A binder for this site on the bacterial protein MlpB has a mixed surface to cover. Methionines, cysteines, a phenylalanine and valines offer nonpolar contact, but they are interspersed with amides and charged side chains, and many lie in loops. The chemical problem is to bury the greasy parts without stranding their polar neighbours.

The target sequence is: MTKDGLPKELVCMVNNMYMGKKQFPVEFADKMYYGCCEMCVKTIKNESQVREALDPVTGKKVDKSSAFIALKKGSTNGDVEYFESEQNYKKYLAQTL

The starting design, an 85-residue minibinder, is: RRIFFRVDGRELELDLSEPMPSLKDYERFARFFSRAGVSKKEIMKFYAMVTTYADDDEGLRRTKRIIRRRLRELGLRFDMIVRDN

Structure prediction before any mutation:
Amino acid sequence: MTKDGLPKELVCMVNNMYMGKKQFPVEFADKMYYGCCEMCVKTIKNESQVREALDPVTGKKVDKSSAFIALKKGSTNGDVEYFESEQNYKKYLAQTL
Amino acid sequence: RRIFFRVDGRELELDLSEPMPSLKDYERFARFFSRAGVSKKEIMKFYAMVTTYADDDEGLRRTKRIIRRRLRELGLRFDMIVRDN
Repeated sequence: MTKDGLPKELVCMVNNMYMGKKQFPVEFADKMYYGCCEMCVKTIKNESQVREALDPVTGKKVDKSSAFIALKKGSTNGDVEYFESEQNYKKYLAQTL
Repeated sequence: RRIFFRVDGRELELDLSEPMPSLKDYERFARFFSRAGVSKKEIMKFYAMVTTYADDDEGLRRTKRIIRRRLRELGLRFDMIVRDN
């Protein structure tokens, strides 16, 4: 691992959880998403809202396939947040420690 | 691996030896835990843990503890038994 962000292939993007183990790849429109099972694969392909998240700093939509992914503050179960950029993640870290 | 779930007197078996867990398996899992009063959001997280850690003994032990704690909050007894084929 060479970046501060979490590897997207270790995240279940339906549950928005960092699993720490390789998830199943799902290709949609030349973008890569990841999920834990066939239900997640189908959901990612069929529901645009599952492919998108809101950046918690800006409130703007971000595509999960290209997001900077990090652990949600205070989570004990691997919940993640999706950021449009690493810069937004750094701002997030500064808000509430 | 085959994983057996018990909630009081009900039992569910999942065969997780295939590369990708099927939608049918998810639906069976979801119905089983929905009858116990577990929310859809929680069911999806439990399933992700079970399928992701199917071949990881420590991961499954942690998963068992998490589910058991939740079912205890609902007044229900829980067991999870892992068997190799």

Every structure and outcome here comes from computational prediction, and none from a binding measurement.

At the start, the binder's loop residues Met20 and Pro21 lie against the target's Phe24 and Cys37, while Leu23 and Tyr26 of its first helix meet the target's Met39. Its second helix runs from the target's Met39 and Asp79 across Cys36 to Met19 and Lys21. Each mutant is made from, and compared with, the best design so far, which I call the template.

## Mutant 1: positions 45 and 52

Replacing the binder's Lys45 with His and Thr52 with Phe is predicted to be severely damaging. In the template, both sit on the second helix: Lys45 touches the target's Asn15 and Met17 and forms a salt bridge with Asp79, while Thr52 lies against Met19 and Lys21 and hydrogen-bonds to Gln23. The mutant cannot be placed reliably on the target. Histidine is shorter than lysine and mostly neutral, and phenylalanine is bulky and has no hydroxyl, so either could be responsible. The template is unchanged.

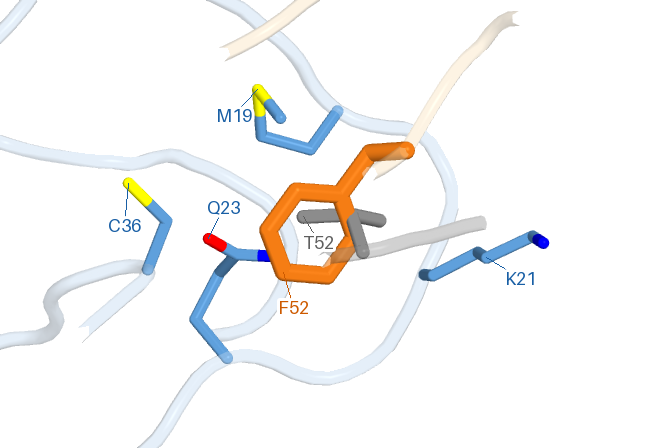
Binder Thr52 to Phe beside the target's Met19, Lys21, Gln23 and Cys36, with the old side chain gray, the new one orange and target residues blue. These views use one predicted model apiece and draw its polar contacts as dashes; some don't hold up in repeat predictions, and the text doesn't count them.

## Mutant 2: position 49

Met49 to Leu, on the binder's second helix, is predicted to be tolerated. The methionine only grazes the target's Met19. Leucine settles against it more fully, but the binder's Tyr53 loses its own nonpolar contact with that residue. This looks like an even trade, and the template keeps Met49.

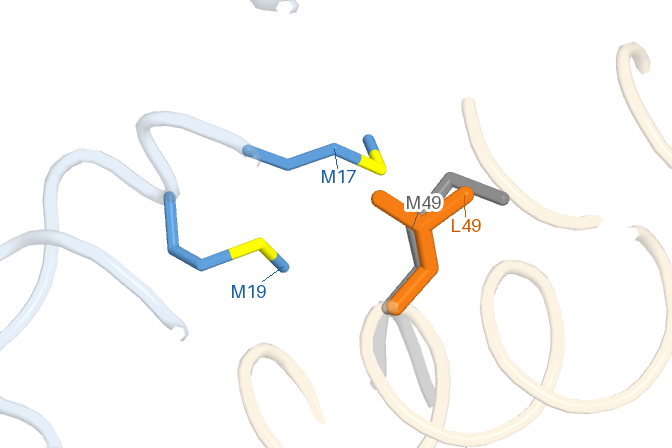
Binder Met49 to Leu, with the target's Met17 and Met19.

## Mutant 3: position 20

The prediction for the binder's Met20 to Gly is damaging. From its loop, the methionine reaches the target's Phe24, Cys37, Glu38 and Val41, whereas the glycine mutant has no dependable bound arrangement. Removing the side chain presumably leaves this largely nonpolar patch uncovered, and may loosen the loop as well. Met20 stays.

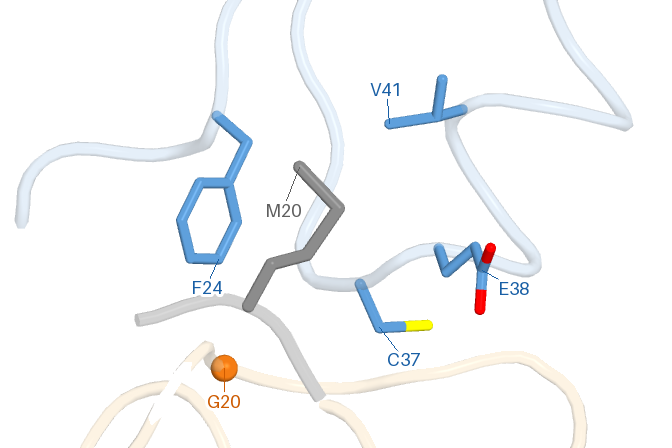
Binder Met20 to Gly, laid onto the earlier design's pose, with the target's Phe24, Cys37, Glu38 and Val41.

## Mutant 4: position 52

Thr52 to Asn in the binder is predicted to be damaging, and the model becomes unsure how the proteins meet. Threonine offers both a methyl group and a hydroxyl, which suits a spot between the target's Met19, Lys21 and Gln23. Asparagine can still form hydrogen bonds, but with different geometry and less nonpolar surface. I infer that polarity alone is insufficient here, and that threonine's compact, mixed character matters. It remains in the template.

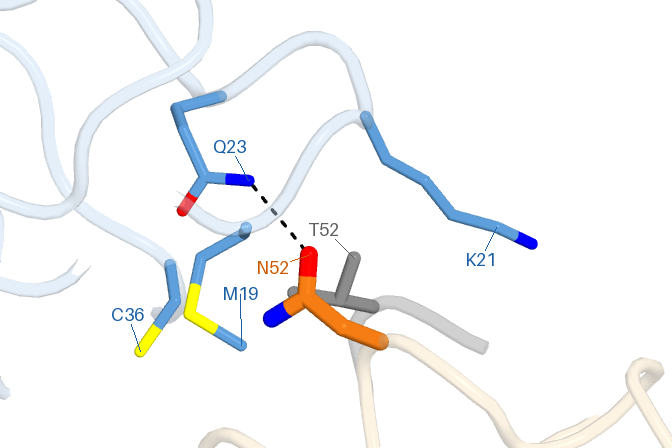
Binder Thr52 to Asn among the target's Met19, Lys21, Gln23 and Cys36.

## Mutant 5: positions 20 and 48

Together, the binder replacements Met20 to Lys and Ala48 to Met are predicted to be severely damaging. No trustworthy complex emerges. Lysine would bring a charge to the patch around the target's Phe24 and Val41. Ala48, on the second helix, lies directly against the target's Cys36, where there may be little room for methionine. This pair cannot tell us how the blame divides, and neither replacement is kept.

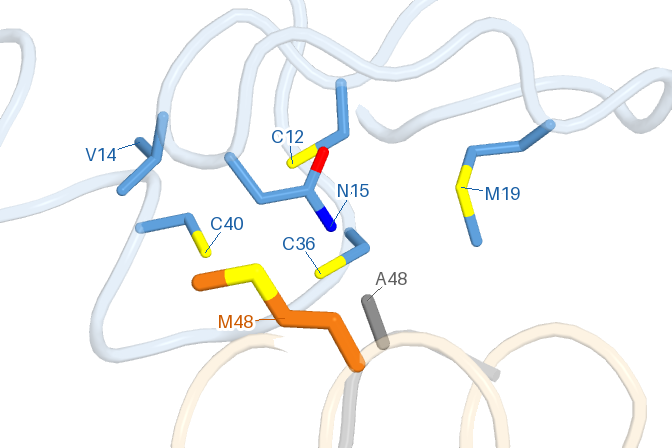
Binder Ala48 to Met, with the target's Cys12, Val14, Asn15, Met19, Cys36 and Cys40.

## Mutant 6: position 20

Changing the binder's Met20 to Gln is predicted to be damaging. Glutamine has nearly the length of the methionine that covers the target's Phe24, Cys37 and Val41, yet the mutant's position on the target is uncertain. Taken with the glycine result, this suggests that the patch needs nonpolar character as well as bulk, since an amide is costly to bury without partners. The template stands.

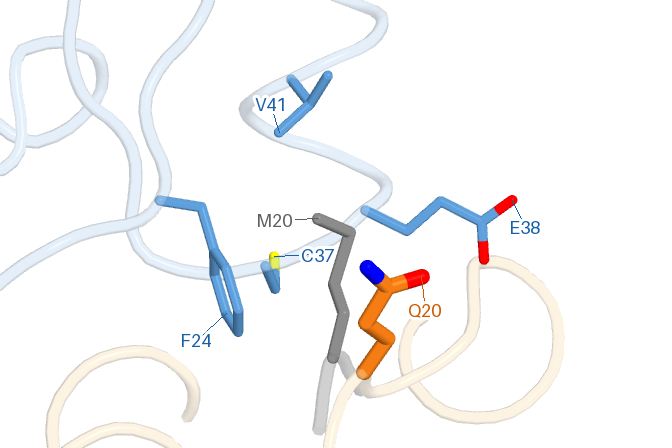
Binder Met20 to Gln, facing the target's Phe24, Cys37, Glu38 and Val41.

## Mutant 7: positions 44 and 56

Met44 to Tyr, combined with Asp56 to Trp in the binder, is predicted to be damaging. In the template, Met44 on the second helix rests against the target's Met39, and Asp56, in the loop after that helix, forms a salt bridge with the target's Lys21. The mutant yields no reliable interface to inspect. A rigid ring may fit poorly at 44, and tryptophan cannot supply the negative charge at 56, but the effects are not separated. Both replacements are dropped.

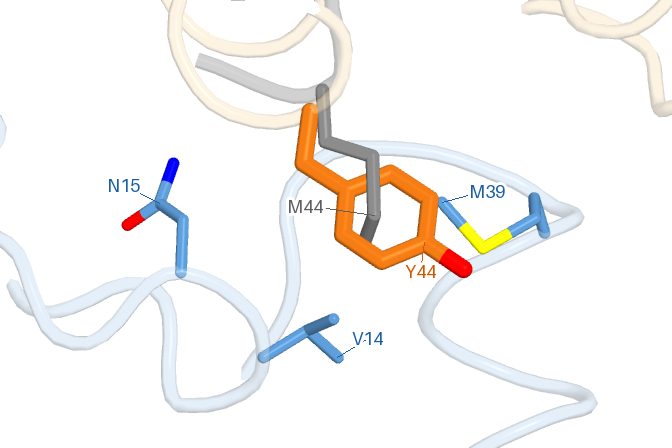
Binder Met44 to Tyr near the target's Val14, Asn15 and Met39.

## Mutant 8: position 49

The binder's Met49 to Trp is predicted to be advantageous. Where methionine only brushes the target's Met19, the indole spreads over Met17, Met19 and Asn77, although the binder's Lys45 slips away from the target's Asn15. Methionine side chains are good partners for aromatic rings, and the broad indole probably covers surface that neither methionine nor leucine can span. This mutant becomes the template.

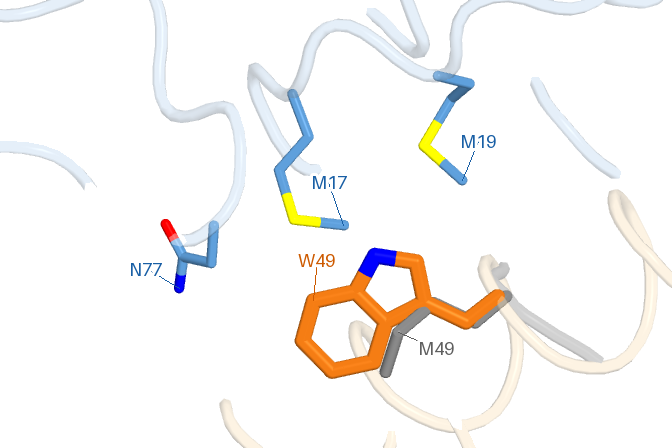
Binder Met49 to Trp, with the target's Met17, Met19 and Asn77.

## Mutant 9: position 47

For Tyr47 to Met, on the binder's second helix, the prediction is that the replacement is tolerated. Tyrosine lies against the target's Cys37, which methionine hardly reaches. Elsewhere, the binder's Thr51 gains a hydrogen bond to the backbone of the target's Cys36, and Trp49 loses touch with the target's Asn77. The gains and losses seem to cancel, so Tyr47 stays in the template.

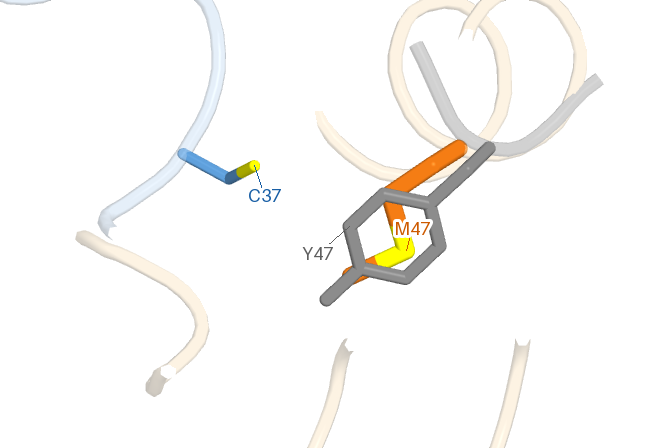
Binder Tyr47 to Met beside the target's Cys37.

## Mutant 10: positions 45 and 47

Making both Lys45 to Arg and Tyr47 to Phe in the binder is predicted to be advantageous. Arginine preserves lysine's contact with the target's Met17 and its salt bridge with Asp79, and adds a hydrogen bond to the backbone of Asn15. Phenylalanine keeps the ring against the target's Cys37, so the tyrosine hydroxyl appears dispensable. Meanwhile, binder Met20 loses contact with target Val41, and binder Trp49 with target Asn77. The extra hydrogen-bonding capacity of arginine is a plausible contributor, but neither replacement is tested alone. Both enter the template.

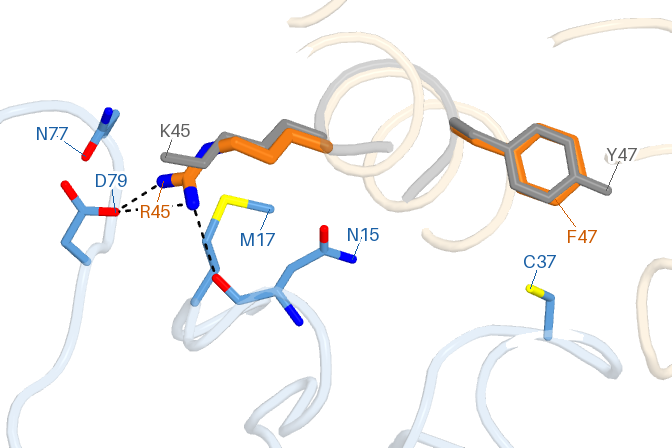
Binder Lys45 to Arg and Tyr47 to Phe, with the target's Asn15, Met17, Cys37, Asn77 and Asp79.

## Mutant 11: position 44

Met44 to Phe in the binder is predicted to be damaging. Methionine touches only the target's Met39, whereas the ring also reaches Val14, Asn15, Cys36 and Cys40, and binder Met20 regains the target's Val41. The added contacts do not explain the result. A rigid ring may crowd a space that suits a flexible chain, which would also fit the earlier mutant containing Tyr44. The template keeps its methionine.

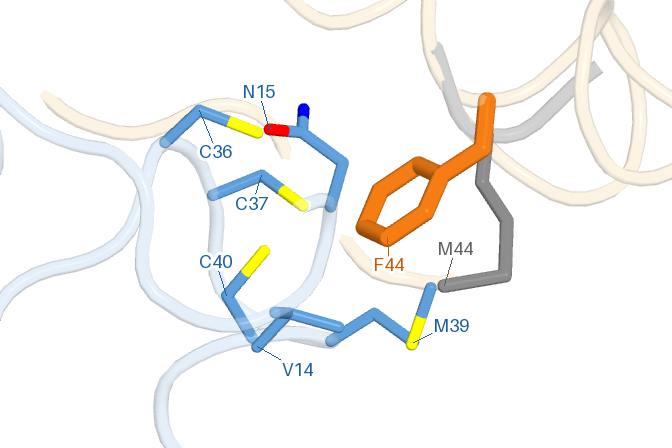
Binder Met44 to Phe among the target's Val14, Asn15, Cys36, Cys37, Met39 and Cys40.

## Mutant 12: position 68

Reversing a charge on the binder's third helix, Arg68 to Glu, is predicted to be tolerated. Neither side chain makes a lasting contact with the target, and the rest of the interface is unaltered. With no clear gain, the replacement is not adopted.

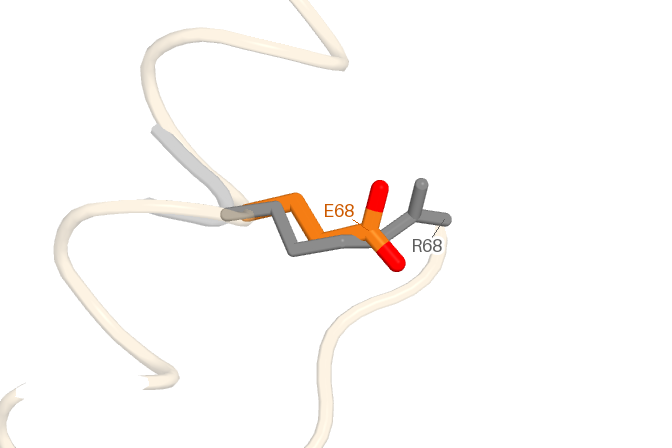
Binder Arg68 to Glu, with no target residue close enough to be drawn.

## Mutant 13: positions 24 and 51

The binder pair Lys24 to Glu and Thr51 to Val is predicted to be advantageous. Position 24, on the first helix, has no persistent target contact with either side chain. On the second helix, Thr51 only skims the target's Cys36, while valine rests against it, and binder Met20 recovers the target's Val41. Exchanging a hydroxyl for a methyl should suit a nonpolar sulfur-containing neighbour, though the charge reversal could also help indirectly. The two are carried forward together.

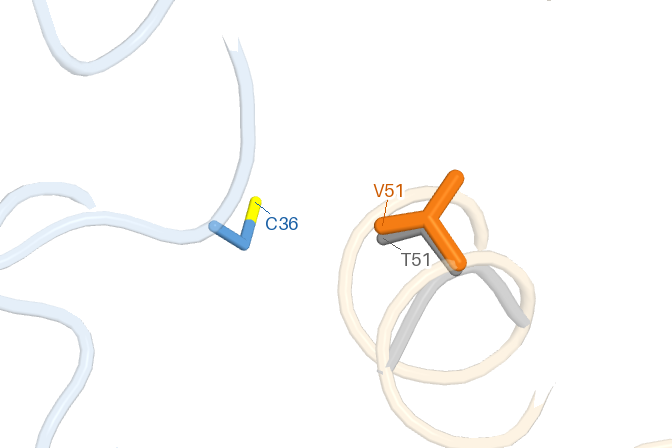
Binder Thr51 to Val next to the target's Cys36.

## Mutant 14: position 20

On its own, the binder's Met20 to Lys is predicted to be damaging. Lysine still lies along the target's Phe24, Cys37 and Glu38, but no longer reaches Val41, and binder Leu23 loses its nonpolar contact with the target's Glu38. No salt bridge to that glutamate appears in compensation. As with glycine and glutamine, the likely shortcoming is poorer nonpolar cover for this patch. Met20 is retained.

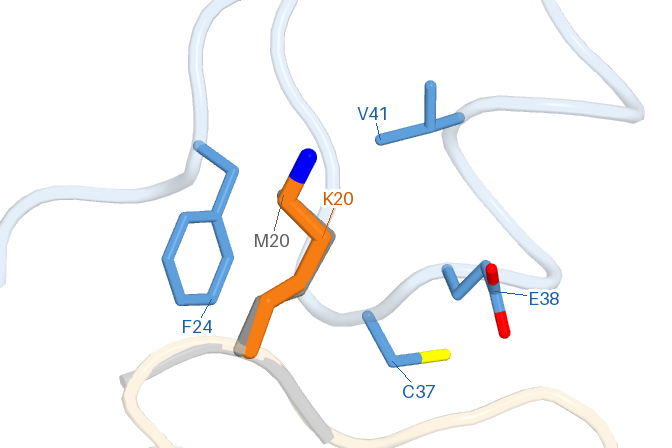
Binder Met20 to Lys, with the target's Phe24, Cys37, Glu38 and Val41.

## Mutant 15: position 68

Applied to the current template, the binder's Arg68 to Glu is predicted to be advantageous. The position still has no stable contact with the target. Elsewhere, binder Trp49 regains the target's Asn77, and binder Arg62 hydrogen-bonds to the backbone of the target's Thr76. Binder Ala48 loses a contact with target Met19, and binder Asp55 a salt bridge with target Lys21. These shifts give no clear explanation. Since the same replacement was neutral earlier, any benefit is probably indirect and may depend on the surrounding sequence. Glu68 joins the template.

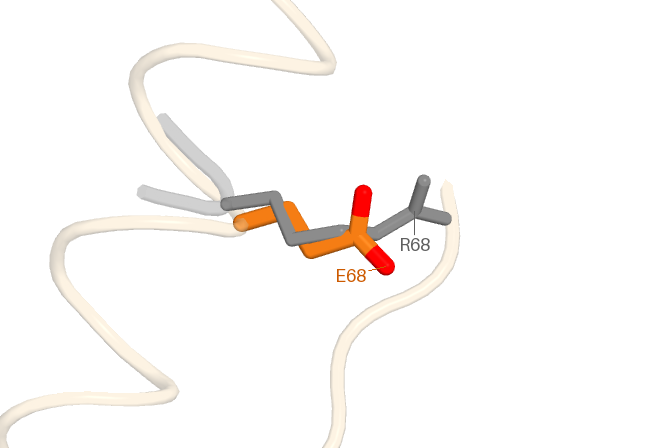
Binder Arg68 to Glu, too far from the target for any of its residues to be drawn.

## Mutant 16: positions 23 and 45

Leu23 to Lys with Arg45 to Leu in the binder is predicted to be severely damaging. Lys23 keeps the backbone hydrogen bond to the target's Glu38, but gives up leucine's contacts along Glu38, Met39 and Lys42, and brings a positive charge near that lysine. Leu45 touches the target's Asn15 and Met17 but cannot form the salt bridge with Asp79. Although binder Ala48 regains target Met19, the Val51 contact with target Cys36 and the Arg62 bond to target Thr76 both disappear. Either replacement could account for much of the harm, and neither is kept.

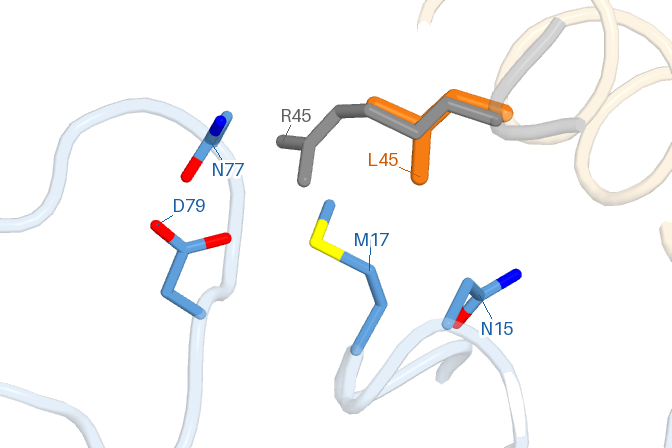
Binder Arg45 to Leu, with the target's Asn15, Met17, Asn77 and Asp79.

## What the target wants

The best design is mutant 15, predicted to be far better than the start and to form a well-defined interface. It carries Glu24, Arg45, Phe47, Trp49, Val51 and Glu68.

Its sequence is: RRIFFRVDGRELELDLSEPMPSLEDYERFARFFSRAGVSKKEIMRFFAWVVTYADDDEGLRRTKRIIERRLRELGLRFDMIVRDN

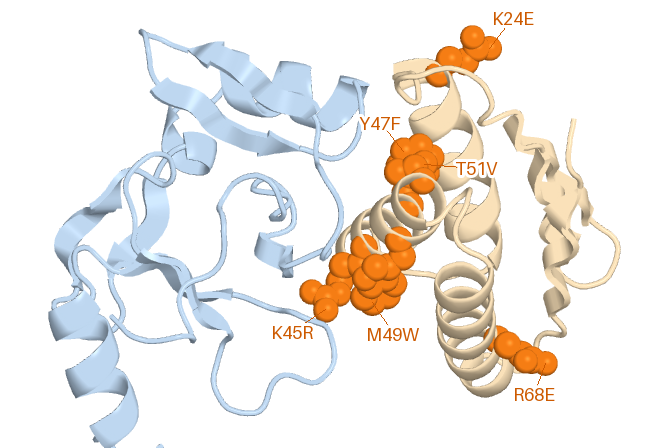
The final complex, with the target pale blue, the binder pale orange and the side chains that differ from the start as orange spheres.

The predictions favor nonpolar cover across the site. Binder Met20 and Pro21 lie over the target's Phe24 and Cys37, with Phe47 also on Cys37. Binder Leu23, Tyr26 and Met44 surround the target's Met39, and the small Ala48 and Val51 meet its Cys36. The place for a large aromatic is binder position 49, where tryptophan spans the target's Met17 and Met19 and reaches Asn77.

The favored designs also keep specific polar partners: a long, positive side chain at binder position 45 for the target's Asp79, and threonine at 52 for its Gln23. Hydrogen bonds link binder Pro21 and Leu23, through their backbones, to the target's Glu38, and binder Tyr53 and Arg62 to the target backbone at Met19 and Thr76. The two new glutamates make no steady contact, so they say little about the site itself.

The predictions argue against glycine, glutamine or lysine at binder position 20, asparagine at 52, and phenylalanine at 44 despite its extra contacts. On the weaker evidence of paired replacements, they also discourage removing the charge at 45 or 56, adding a charge at 23, or enlarging the side chain at 48 or 52.